Single-residue replacements in a minibinder against a Kribbella anti-anti-sigma regulatory factor

The starting design was a 72-residue minibinder that rested its first strand and second helix against an anti-anti-sigma regulatory factor from Kribbella. All structures and effects on binding described here were computed, and none was measured.

Target sequence, possibly one domain of the protein: MAVQKQVTGDTRQQTPQITVQVADGMIVVAATGRIGRFVAAELRDDLLQIWPACAGILAVDLSACTYLSVDAVRTLQEIWRRPTRAGGELRVLANHPDVVTALDDANIPRIRASGSSARRGSPFATSTAAPS

Starting design: MFSFTAEFIKKGKPLRVKLRLPDSKTYTVLSKHSSKSEIKSKFSSAFKKVKNKIEYKALKILFELVERKLKK

Co-folded model of the target and the binder:
């Protein structure tokens, strides 16, 4: 369902589908819209380059993602199952029910919306947030 | 707090990367036409602003990713 209206961008025309940010020592990889086979390949290349060297939080922000292809799920599984020597920690955020289901079916832990006052900003910060 | 963003822009055109330094309201734009020197130079300013080793390592990862994407 391509309900990402013009405001949130079209996956092909206006909003980049992948953004990488360094903030407060975290690396945040955001993927938006429909993550089909071609975008999943780009995401895989990025994540597999980032993860081995990651010493802090790698946050994969799928909160604006509406579909996650099996290839993208497989990449996240690989990362989750392979801890880094540098001590990196994976955090995943998702909103859309189809994306949540895909992650849960693949046993990929994700940040749950906890009631602990997320006033402090990033849902990824700190928080020893409960696993899925 | 340190924040440095690389936004990868692709609209049926060659890839562009918008880089935003902390406390900056402007972007520096890089493309496949940017030399490795230019890319390093833009990141050099950001490396001077990191506050600790964790931030440095994260920024180094981002730098290497941007180089790979633009020089592919």
């Amino acid at each position: 369902m391509a309900v990402q209206k013009q405001v949130t961008g079209d996956t092909r025309q206006q909003t980049p589908q992948i953004t990488v940010q360094v903030a407060d020592g975290m690396i945040v990889v955001a993927a938006t819209g429909r993550i089909g086979r071609f975008v999943a390949a780009e995401l895989r290349d990025d994540l597999l380059q980032i993860w081995p060297a990651c010493a802090g939080i790698l946050a994969v922000d799928l909160s604006a993602c509406t579909y996650l292809s099996v290839d993208a799920v497989r990449t996240l599984q690989e990362i989750w199952r392979r801890p880094t020597r540098a001590g990196g920690e994976l955090r995943v955020l998702a909103n859309h029910p189809d994306v949540v289901t895909a992650l849960d079916d693949a046993n990929i832990p994700r940040i749950r919306a906890s009631g602990s006052s997320a006033r402090r900003g990033s849902p990824f910060a700190t928080s020893t947030a409960a696993p899925s | 707090m340190f924040s440095f963003t690389a936004e990868f822009i692709k609209k049926g055109k060659p890839l562009r990367v918008k880089l935003r330094l902390p406390d900056s309201k402007t972007y520096t734009v890089l493309s496949k036409h940017s030399s490795k020197s230019e890319i390093k130079s833009k990141f050099s300013s950001a490396f001077k602003k990191v506050k600790n080793k964790i931030e440095y390592k994260a920024l180094k990862i981002l730098f290497e990713l941007v180089e790979r994407k633009l020089k592919k």

The binder's strand ran alongside a target strand, with backbone hydrogen bonds joining binder F2, F4 and A6 to target D24, V22 and V20, respectively, while binder F8 lay against target I18 and V20. From the helix, binder A58, I61, L62 and L65 covered a nonpolar patch formed by target V20, V22, I27, I50 and A53. Binder K10 and K69 made salt bridges with target E42 and D46, and binder E55 lay near target D24.

Trial 1 introduced K10R in a binder loop, and predicted binding was essentially unaltered. Arginine kept the positive charge and the salt bridge with target E42, so either basic residue appeared adequate. The starting sequence remained the working design.

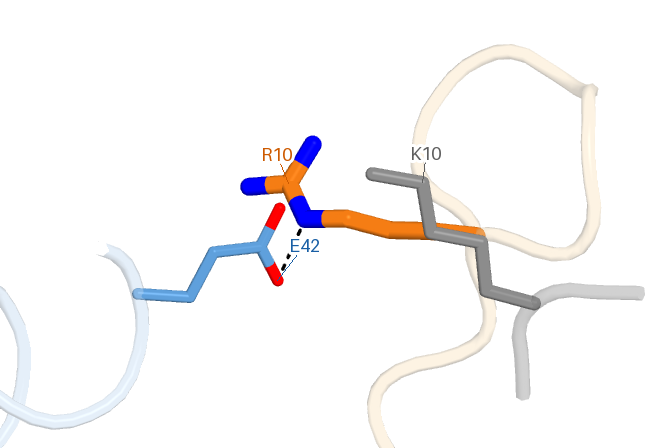
K10R beside target E42, with the old side chain in gray, the new one in orange and target residues in blue. In every panel, a dashed line is a polar contact in that particular model; only those that persist from model to model count as bonds in the text.

In the L59I variant of trial 2, the modelled interaction was preserved. Both isomers only grazed target V22 from the helix. The salt bridge between binder K10 and target E42 disappeared without evident cost, and the replacement was not kept.

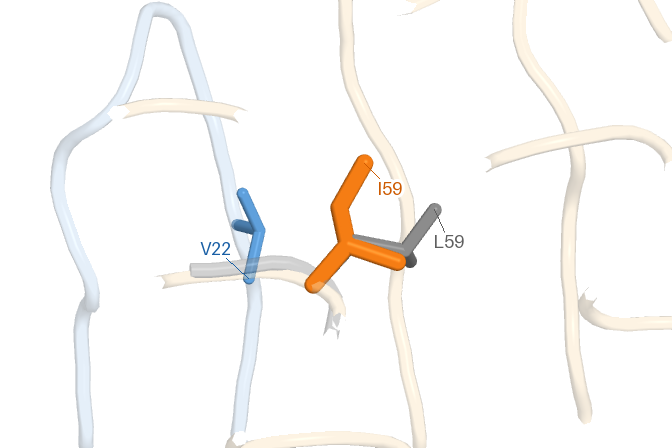
L59I beside target V22.

With F63Y, in trial 3, the binder was expected to bind about as before. Neither ring at this helix position touched the target consistently. Binder R68 gained a salt bridge with target D45, but no benefit emerged, and F63 stayed.

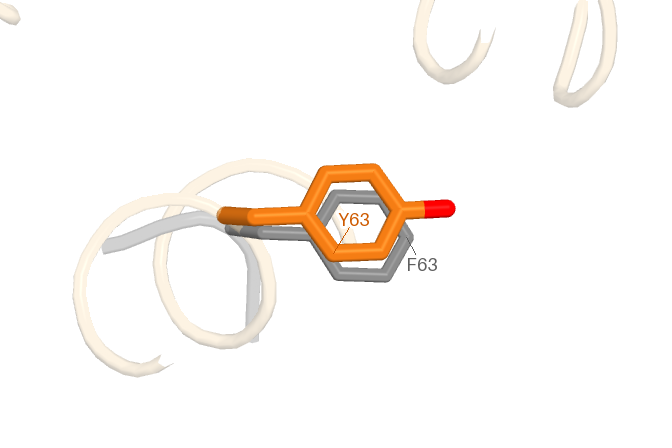
F63Y, with no target residue near enough to be drawn.

Trial 4 tested L62N, which impaired predicted binding. Leucine had reached from the helix to target V20 and V22, whereas asparagine retained only V22. A polar amide was probably a poor partner for these valines, whose side chains offer no hydrogen bonds.

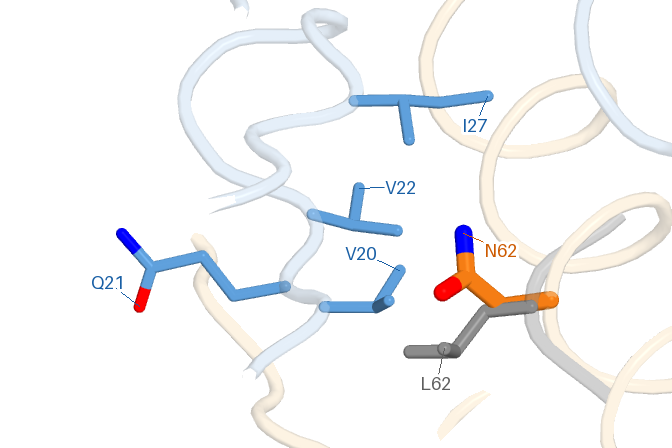
L62N with target V20, Q21, V22 and I27.

In trial 5, E55T strengthened the computed interaction. Glutamate had held a negative charge close to that of target D24. Threonine instead rested against this aspartate and hydrogen-bonded to the backbone of target G25. Relief of repulsion and the new bond may both have contributed, and E55T was carried into the working design.

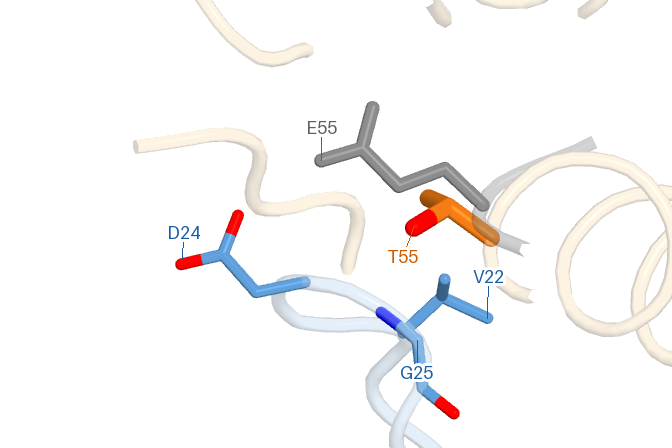
E55T with target V22, D24 and G25.

With F8L, in trial 6, the binder was predicted to bind less avidly. Leucine kept the backbone hydrogen bond with target I18 and still touched target I18 and V20. Neighboring binder I9 gained backbone bonds, but binder F2 lost its bonds to target D24, suggesting that pairing at one end of the strand came at the expense of the other.

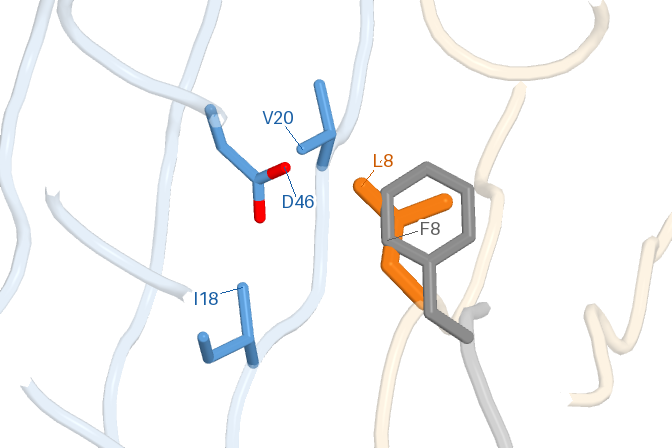
F8L with target I18, V20 and D46.

For A6L, trial 7, the prediction was greatly impaired binding. Alanine had shared a backbone hydrogen bond with target V20, which leucine scarcely reached, and binder F2 lost its hold on target V22 and D24. The larger side chain probably kept the two strands from lying close together.

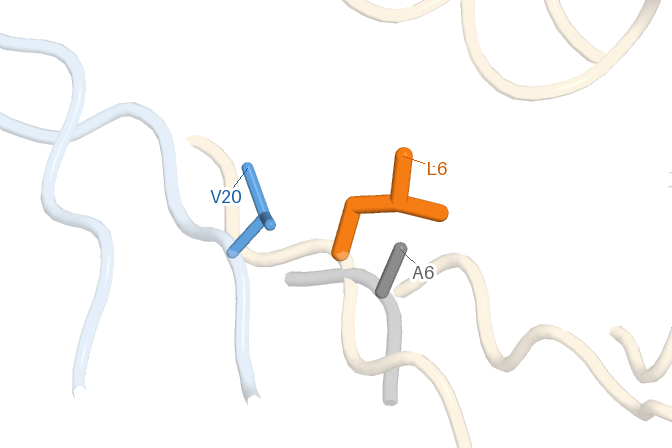
A6L beside target V20.

In the F8Y variant of trial 8, the modelled interaction was weakened. Tyrosine reproduced the contacts of phenylalanine with target I18 and V20, although packing was lost between binder T55 and target D24 and between binder K69 and target D46. The added hydroxyl may have been awkward to accommodate, but the contacts at the site itself gave no explanation.

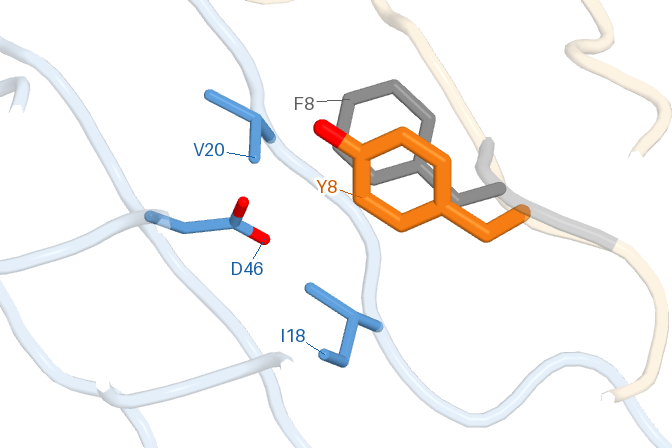
F8Y with target I18, V20 and D46.

With T55Q, in trial 9, the binder was expected to hold the target less tightly. Glutamine still touched target D24 but lacked the hydrogen bond to target G25. Since both residues are neutral, threonine seemed to offer more than the removal of a charge, perhaps by placing its hydroxyl at a suitable distance from the target loop.

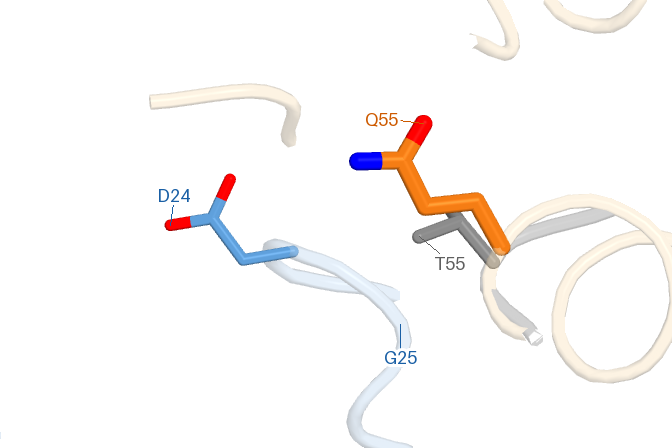
T55Q with target D24 and G25, the old binder superimposed on the new pose.

Trial 10 placed I61F in the helix and impaired computed binding. Isoleucine had contacted target I27, I50 and A53, but the ring missed I27. The hydrogen bond between binder E64 and target Q49 also vanished, as though the flat, bulky side chain had unsettled this stretch of helix.

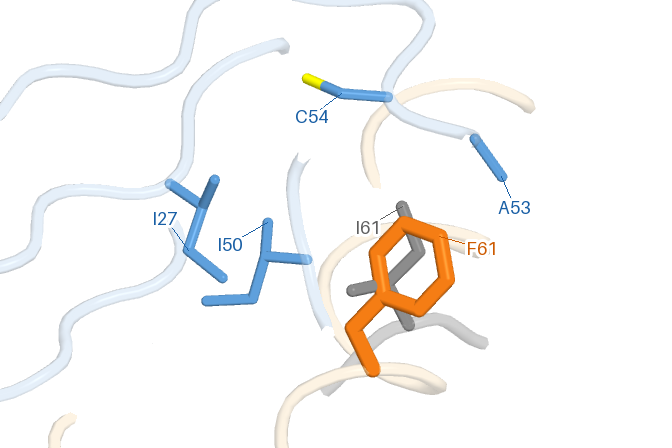
I61F with target I27, I50, A53 and C54.

In trial 11, L65F markedly weakened the predicted interaction. Phenylalanine kept the contacts of leucine with target D46, Q49 and I50 and added target V20, yet binder E64 and R68 lost their hydrogen bonds to target Q49. The extra bulk may have cost more in nearby polar interactions than it returned in packing.

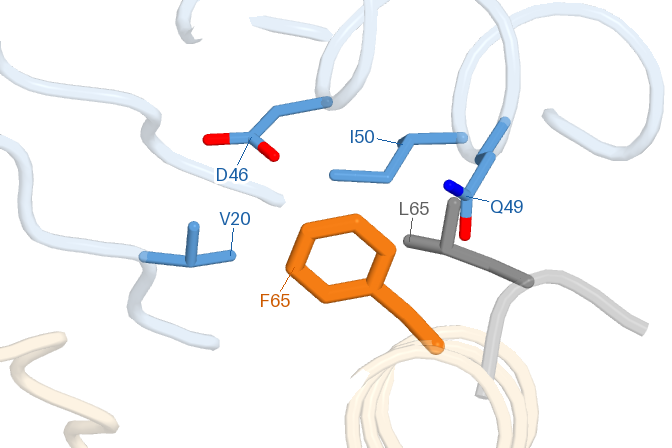
L65F with target V20, D46, Q49 and I50.

With F2Y, in trial 12, the binder was modelled as binding far less avidly. Just ahead of the strand, phenylalanine had leaned on target V22 and made backbone hydrogen bonds with target D24, whereas tyrosine merely brushed target A23 and D24. A more polar ring apparently could not anchor this end of the binder.

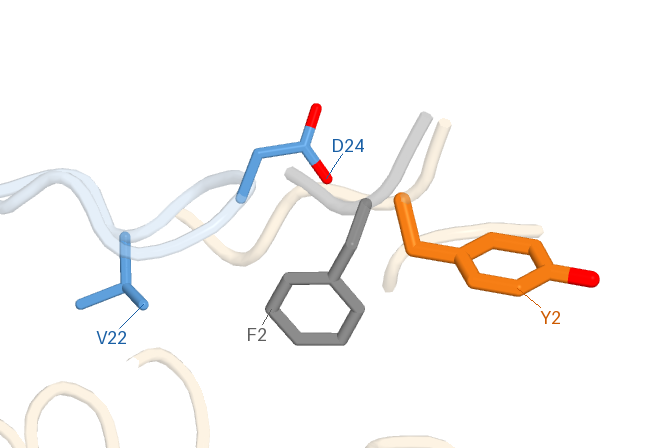
F2Y with target V22 and D24.

Trial 13, L62F, severely impaired predicted binding. The ring touched target V20 and V22 as leucine had, but binder F2 and A58 both lost contact with target V22. Despite new contacts elsewhere, the likely explanation was that phenylalanine crowded its neighbors off that valine.

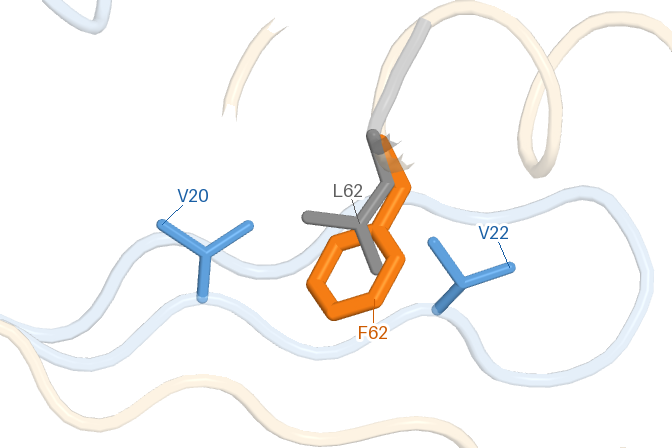
L62F with target V20 and V22.

In the L62Y variant of trial 14, the computed interaction was also much weakened. Contact with target V20 and V22 persisted, while binder F2 lost its packing against target V22 and its bonds to target D24. Together with the asparagine and phenylalanine variants, this suggested that the position needed a nonpolar side chain of moderate size.

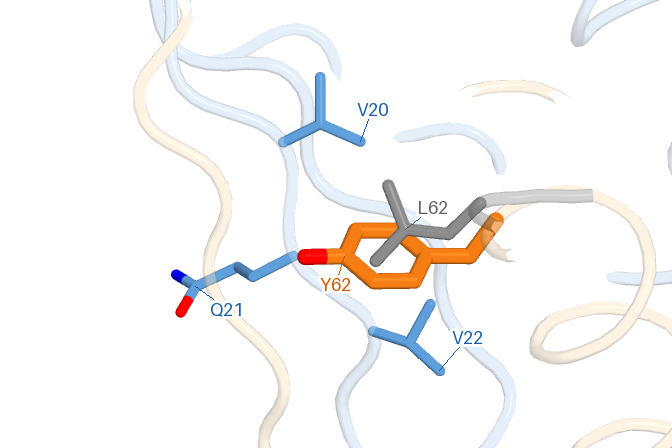
L62Y with target V20, Q21 and V22.

With F4V, in trial 15, the binder was predicted to bind more avidly. Both residues made the same backbone hydrogen bond with target V22, so the contacts did not explain the gain. Valine is β-branched and favors extended conformations, which may have steadied the strand. F4V joined E55T in the working design.

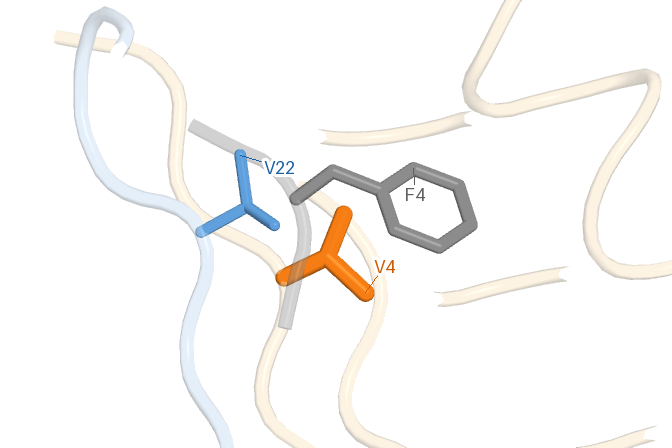
F4V beside target V22.

Trial 16 introduced V4Y, which sharply impaired modelled binding. The backbone bond with target V22 survived, but binder F2 lost its contacts with target V22 and D24. Valine had now fared better than both aromatic residues, consistent with a preference for a compact side chain here.

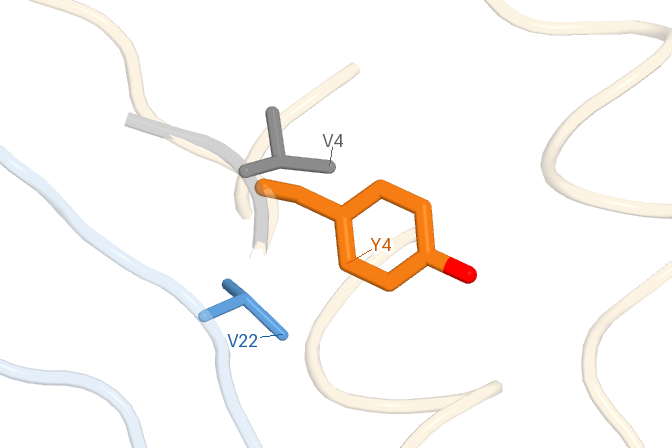
V4Y beside target V22.

The best design overall carried F4V and E55T. It was predicted to bind far better than the starting design, and its interface was modelled with confidence.

Final design: MFSVTAEFIKKGKPLRVKLRLPDSKTYTVLSKHSSKSEIKSKFSSAFKKVKNKITYKALKILFELVERKLKK

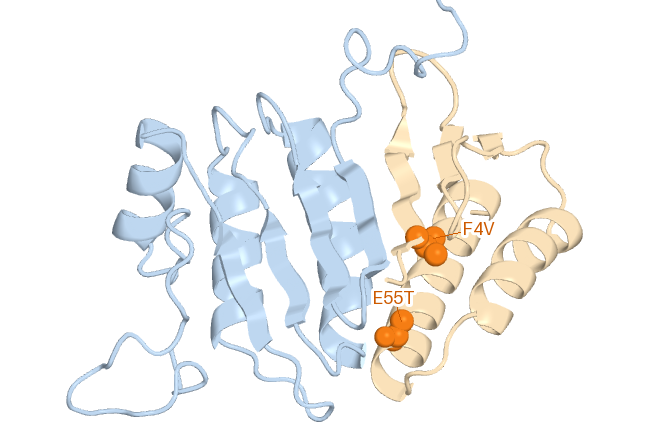
The whole final complex, with the target in pale blue, the binder in pale orange and the side chains introduced by F4V and E55T as orange spheres.

Taken together, the predictions favored a binder that paired a strand with the target from I18 to D24 and covered the adjacent nonpolar patch with a helix. In and beside the binder strand, they favored phenylalanine at positions 2 and 8, compact valine at 4 and small alanine at 6. In the helix, they favored aliphatic I61, L62 and L65, and a short, neutral hydrogen-bonding residue at 55 facing target D24 and G25. Conservative replacements at binder positions 10, 59 and 63 mattered little. The predictions disfavored a negative charge beside target D24, a polar amide at binder position 62, leucine at 6 or 8, tyrosine at 2, 4 or 8, and aromatic rings at 61, 62 or 65. Many of these replacements kept their own contacts while loosening others, often those of binder F2, so the favored side chains were those that fitted without disturbing the rest of the interface.